# Fitting a minibinder to the helical face of a Leptospira TPM domain

A tryptophan stands out from a helix of the target, a TPM domain-containing protein from Leptospira, with aliphatic side chains around it and basic residues nearby. A 67-residue minibinder lays three helices and a loop across this site. The structures and binding outcomes here all come from computation, and none has been measured.

Target: MINQYTNKKATILRIWNHTLESVLSFFYFSQSKPKSYRFKKYFSTEDLEKIESAVSKSEILHKGEIKVILESGLSIFRIIEGLTTKQRAEELFSQKRIWDTEENTGILIYIQLIDRKIELLADRGIYKKIGQGKLDEICQRMEAGFREGHYIESILFAIEEFTLLLQKYFPSVEQNPNELSDKPEVI

Starting binder: MDELVREAIELRDKYEEAEDDEDADDEMKKDLKKMLRLYGELSKRFGLDPDSESYKYFKELVEEAVN

Each design is compared with the baseline, the best design up to that point.

## The loops and the edges of the site

The first design combines E22D, L48V and Y57Q. Binder Glu22 makes a backbone hydrogen bond to target Lys9, binder Leu48 rests on target Val23, and binder Tyr57 in helix 3 covers target Ile15 and Ile80. The design is predicted to bind worse, with no reliable pose from which to read contacts. Swapping a ring for a polar amide beside two isoleucines may cost nonpolar contact, but that is conjecture.

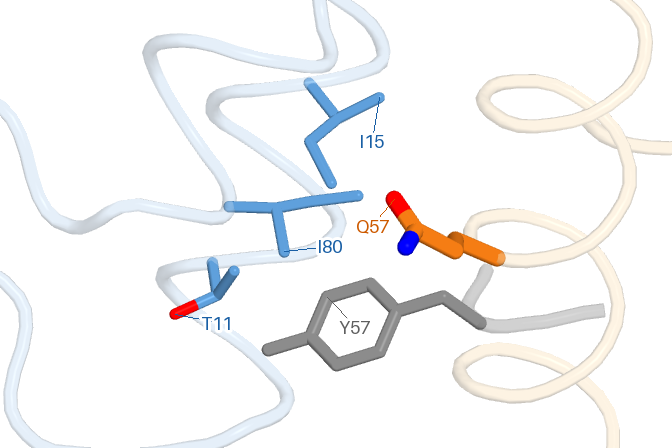
Y57Q near target Thr11, Ile15 and Ile80, with the old side chain gray, the new one orange and target residues blue. These views use one predicted model apiece and draw its polar contacts as dashes; a bond that most other predictions lack is treated as absent in the text.

E16F, E17D and E19D alter the binder's acidic loop. Its Glu16 forms salt bridges with target Lys41 and Arg116, its Glu17 grazes that arginine, and its Glu19 makes a backbone hydrogen bond to target Lys9. Predicted binding is about the same, and the baseline stays. Binder Phe16 gives up both bridges but still lies against the arginine, while binder Asp17 gains a bridge to it, so loss and gain may cancel.

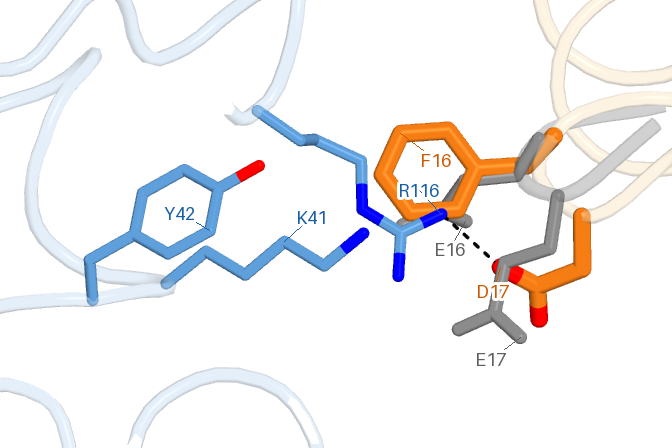
E16F and E17D beside target Lys41, Tyr42 and Arg116.

E17D returns with V5L in helix 1, where binder Val5 only brushes target Leu24. This pair is predicted to bind better and becomes the baseline. Binder Leu5 reaches target Phe27 and Tyr28, and binder Asp17 again pairs with target Arg116. Added nonpolar reach and charge pairing could both contribute.

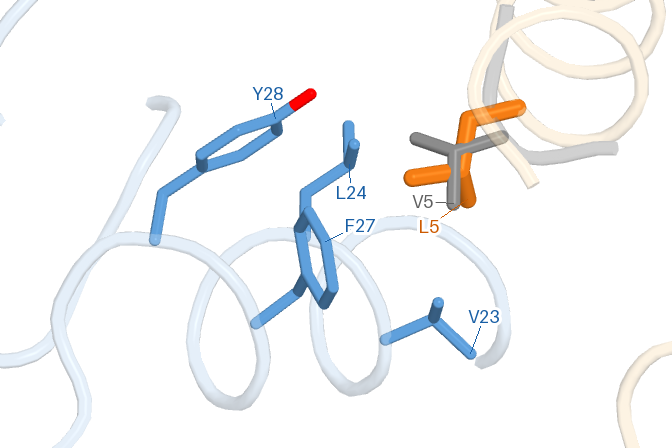
V5L among target Val23, Leu24, Phe27 and Tyr28.

## Helices 1 and 2 around the tryptophan

Next come R12A, Y15N and Y39F. Binder Arg12 lies on target Leu20, close to the like charge of target Arg38; binder Tyr15 meets target Leu13, and binder Tyr39 meets target Thr19. Little changes in predicted binding, so none is kept. Binder Phe39 adds target Trp16 and Ile76, while the smaller residues at 12 and 15 hardly reach the target. Relief of charge repulsion may be offset by lost packing.

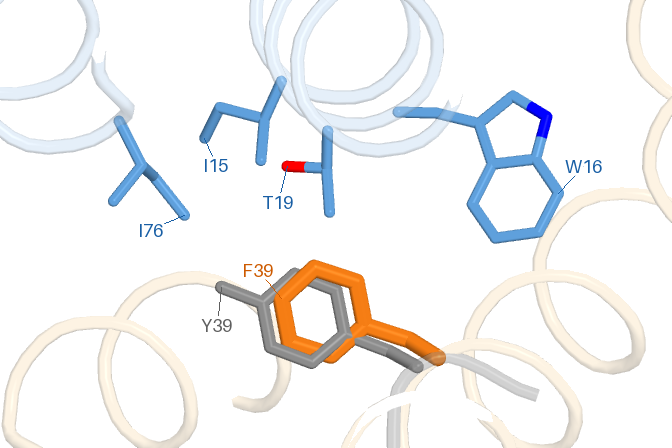
Y39F near target Ile15, Trp16, Thr19 and Ile76.

A8S, I9L and F46Y touch two helices. In helix 1, binder Ala8 sits against target Trp16 and Leu20, and binder Ile9 against target Leu24; in helix 2, binder Phe46 spans target Val23, Phe26 and Phe27. The result is predicted to bind better, and all three edits carry forward. The new serine and leucine keep the same partners, and the tyrosine retains only target Val23, so these contacts do not explain the gain.

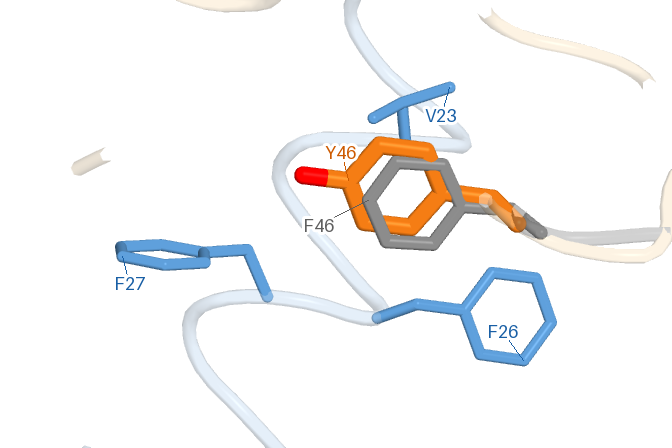
F46Y beside target Val23, Phe26 and Phe27.

Y15F, E22D and Y39W change the binder residues that meet target Leu13, Lys9 and Thr19, respectively. This design is predicted to bind far worse. Binder Trp39 adds target Trp16, but binder Asp22 drops the backbone bond, and binder Glu16 loses its links to target Lys41 and Arg116. The bulkier ring may shift the binder at the loop's expense, though either other edit could be responsible.

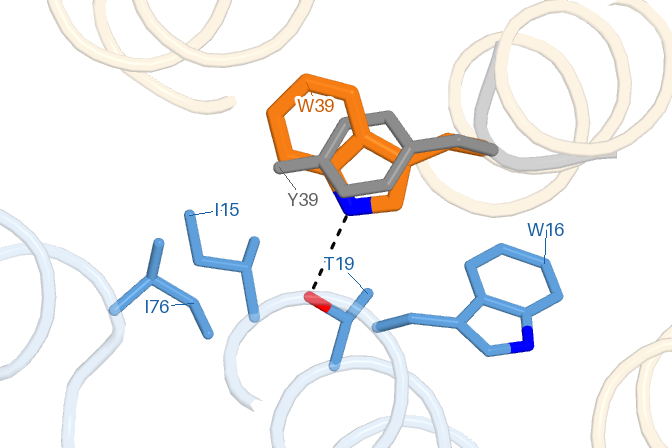
Y39W near target Ile15, Trp16, Thr19 and Ile76.

E19S replaces the binder loop residue bonded to target Lys9, and L38R replaces a helix 2 leucine lying on target Trp16. The pair is predicted to bind worse, in a different pose. Binder Ser19 has no lasting contact, while binder Arg38 still meets the tryptophan. A charge in this nonpolar patch may be costly, as may the lost loop bond.

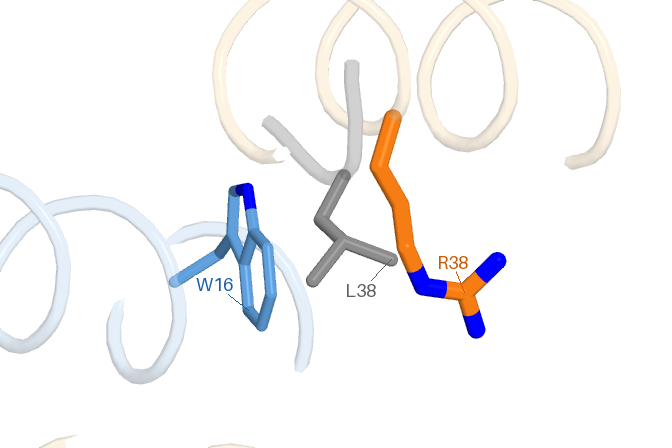
L38R at target Trp16, with the old binder laid onto the new pose.

## The flanks of the central helix

Y15K, D23L and L48W follow. Binder Tyr15 lies on target Leu13, while binder loop residues Asp23 and Leu48 just graze target Lys9 and Thr19, respectively. Together they are predicted to bind worse. Binder Trp48 gains packing on target Thr19 and Val23, but binder Glu16 and Asp17 both lose their bridges to target Arg116. Adding a lysine and removing an acid plausibly suits this basic edge poorly.

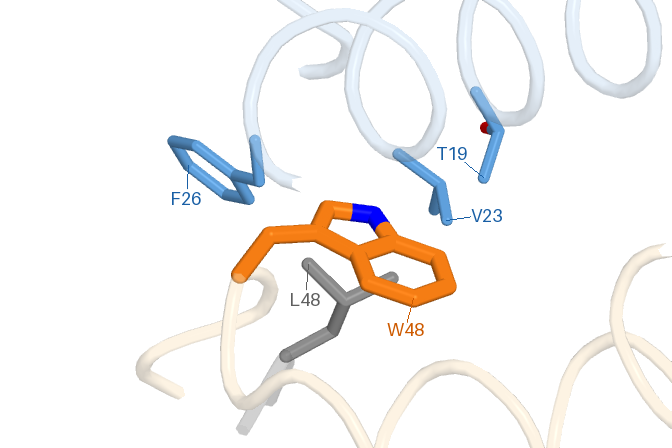
L48W near target Thr19, Val23 and Phe26.

In L5F with D21A, binder Leu5 starts on target Phe27, and binder Asp21 skims target Asn7. The design is predicted to bind far worse. Binder Phe5 touches target Val23, Leu24 and Phe27, yet binder Met1 leaves that phenylalanine and binder Leu11 leaves target Trp16. The ring may displace helix 1, or the missing acid may unsettle the loop.

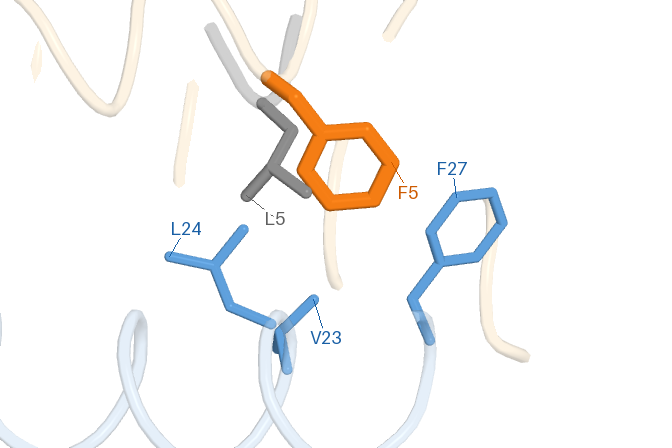
L5F against target Val23, Leu24 and Phe27.

S8D, R12Y and A24I come together. Binder Ser8 faces target Trp16 and Leu20; binder Arg12 lies on target Asn17 and Leu20 and bridges to target Glu21; binder Ala24 grazes target Lys9. This too is predicted to bind far worse. Binder Tyr12 packs widely and hydrogen-bonds to target Glu21 and Arg38, and binder Ile24 settles on the lysine, but binder Asp8 loses the tryptophan. Burying a carboxylate there could outweigh the added contacts.

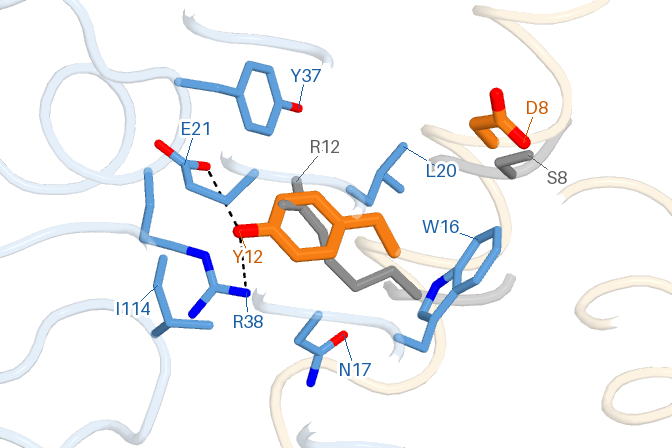
R12Y and S8D near target Trp16, Asn17, Leu20, Glu21, Tyr37 and Arg38.

R12A now appears with A65V. Binder Arg12 has the contacts just described, and binder Ala65 in helix 3 scarcely reaches target Ile12. The pair is predicted to bind better and is the new baseline. Binder Val65 rests on target Lys8 and Ile12. Binder Ala12 forfeits the salt bridge, while binder Leu5 moves from target Phe27 to Tyr28 and binder Leu9 gains target Tyr37. Helix 1 may seat differently without the arginine, but R12A earlier belonged to a neutral design, so credit stays with the pair.

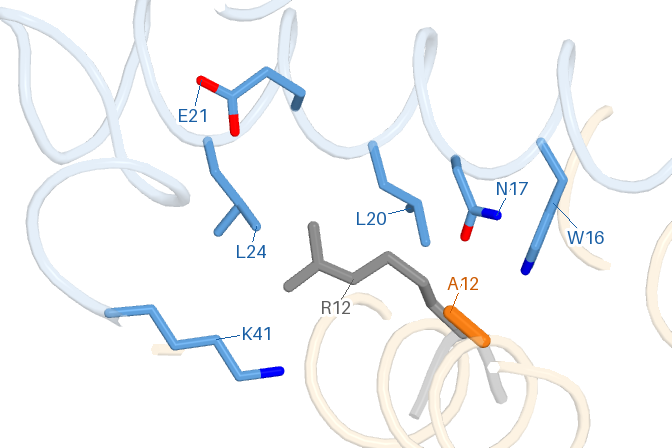
R12A near target Trp16, Asn17, Leu20, Glu21, Leu24 and Lys41.

## The isoleucine patch and the core

A18V and S54T enlarge two lightly engaged binder residues: loop Ala18 by target Leu13, and helix 3 Ser54 by target Ile76, Phe77 and Ile80. Predicted binding holds about level, and the baseline stands. The valine now contacts target Lys9 and Leu13, and the threonine both isoleucines. Extra packing at these margins seems to add little.

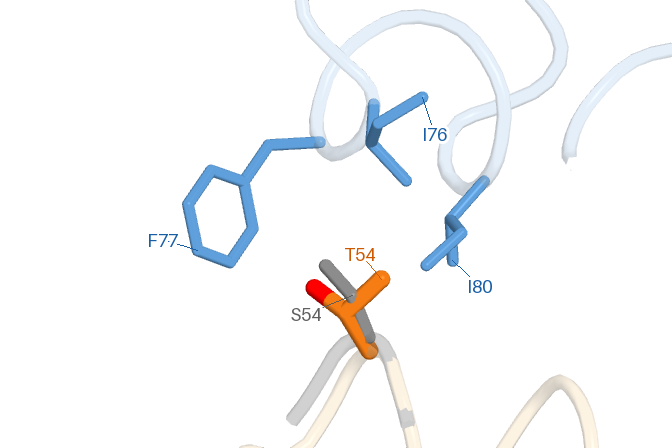
S54T beside target Ile76, Phe77 and Ile80.

Y39F returns with G47N. Binder Tyr39 now lies on target Trp16 and Thr19, and binder Gly47, in the loop after helix 2, has no stable partner. The design is predicted to bind worse. Binder Phe39 adds target Ile15 and Ile76, binder Asn47 stays free, and binder Leu5 trades target Leu24 and Tyr28 for Phe27. Glycine may allow a turn that asparagine makes less easily.

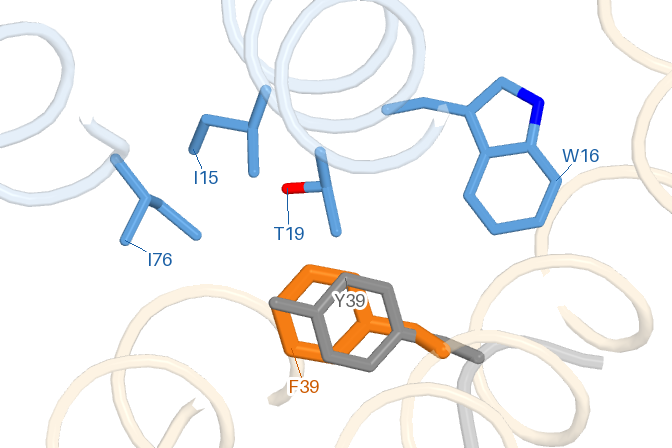
Y39F among target Ile15, Trp16, Thr19 and Ile76.

E3K, Y39F and L42M start from the same binder Tyr39, from binder Leu42 on target Trp16, and from binder Glu3, which has no regular target contact. No real change in binding is predicted, and the edits are left behind. Binder Phe39 adds target Ile76, binder Met42 keeps the tryptophan, and binder Lys3 stays unengaged. Both helix 2 edits preserve nonpolar character, which may explain the tolerance and casts suspicion on G47N in the previous design.

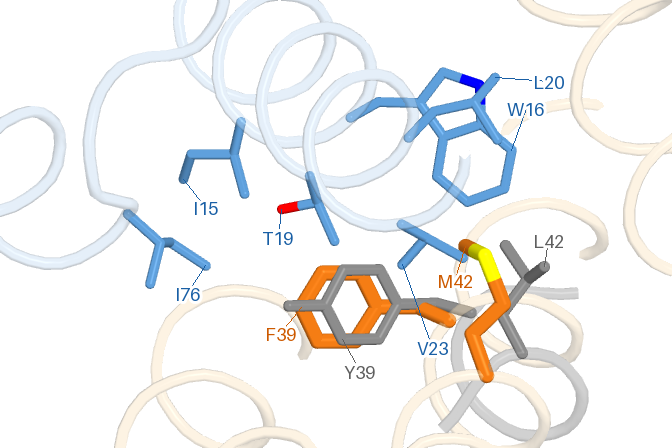
Y39F and L42M near target Ile15, Trp16, Thr19, Leu20, Val23 and Ile76.

S8Q and L38M change two binder residues touching target Trp16, the serine also touching target Leu20. They are predicted to bind far worse. Both replacements keep those partners, while binder Tyr46 loses target Tyr28, so contacts say little about the size of the drop. Glutamine, like aspartate, may be too large and polar for binder position 8, though neither is tried alone.

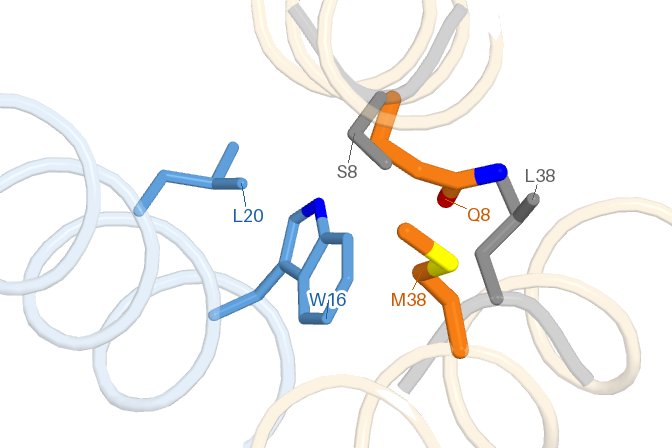
S8Q and L38M against target Trp16 and Leu20.

S54L and Y57F lie in helix 3, where binder Ser54 skims target Ile76, Phe77 and Ile80, and binder Tyr57 covers target Ile15 and Ile80. The design is predicted to bind about as well as the baseline, which remains. Binder Leu54 engages target Ile76 and Phe77, and binder Phe57 keeps both isoleucines, suggesting that the hydroxyl is dispensable.

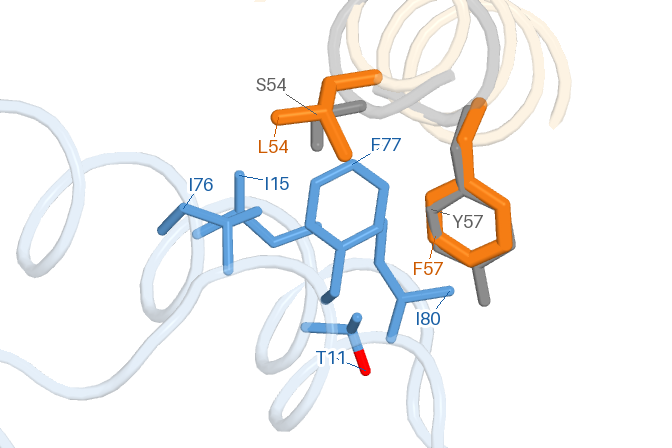
Y57F and S54L near target Thr11, Ile15, Ile76, Phe77 and Ile80.

L9F and L42E replace binder Leu9, on target Leu24 and Tyr37, and binder Leu42, on target Trp16. This variant is predicted to bind far worse, and no dependable pose emerges. An acid in the nonpolar core is a plausible cause, as is crowding by the ring, but neither can be checked against contacts.

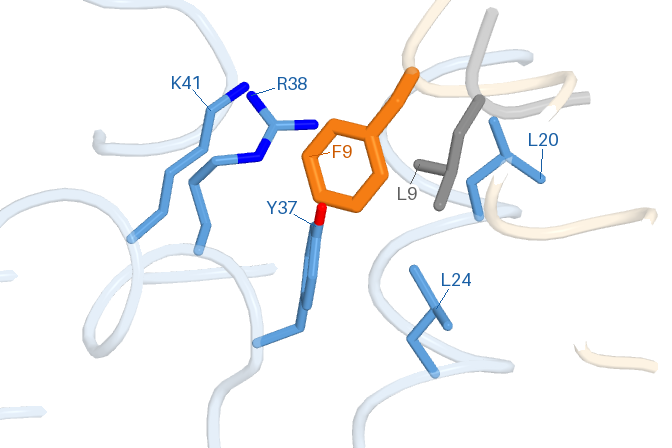
L9F near target Leu20, Leu24, Tyr37, Arg38 and Lys41, with the variant laid onto the earlier design's pose.

## What the target asks of a binder

The best design overall carries V5L, A8S, I9L, R12A, E17D, F46Y and A65V. It is predicted to bind far better than the starting binder, with a confidently modelled interface.

Final binder: MDELLRESLELADKYEDAEDDEDADDEMKKDLKKMLRLYGELSKRYGLDPDSESYKYFKELVEEVVN

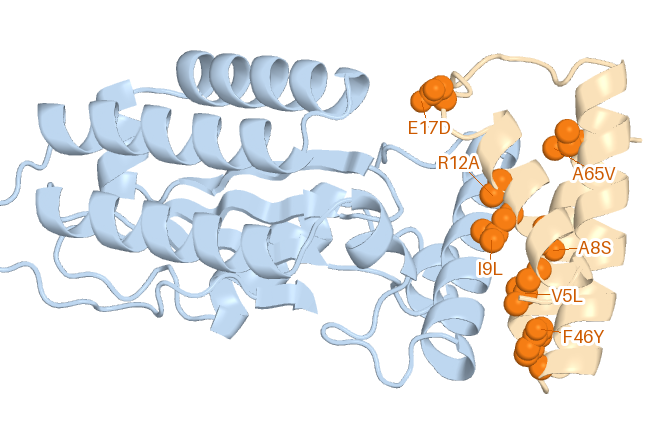
The whole final complex, target pale blue and binder pale orange, with side chains that differ from the start as orange spheres.

The predictions favor a largely nonpolar collar around target Trp16, made by binder Met35, Leu38, Tyr39, Leu42 and Phe58, with a small residue at binder position 8. On one side, binder leucines 5 and 9 cover target Leu24, and binder Tyr46 packs against and hydrogen-bonds to target Tyr28. On the other, binder Leu32, Leu61, Val62 and Val65 surround target Ile12, and a ring at binder position 57 covers target Ile15 and Ile80. The basic rim suits acids: binder Asp13 pairs with target Lys41, binder Glu16 and Asp17 with target Arg116, and binder Glu64 with target Lys8.

Because edits come in groups, the cautions are inferences. The predictions argue against charge at binder positions 8, 38 and 42, larger rings at 5, 9 and 39, and removing acids from the loop at 19, 21 and 23. More contacts alone do not ensure better predicted binding.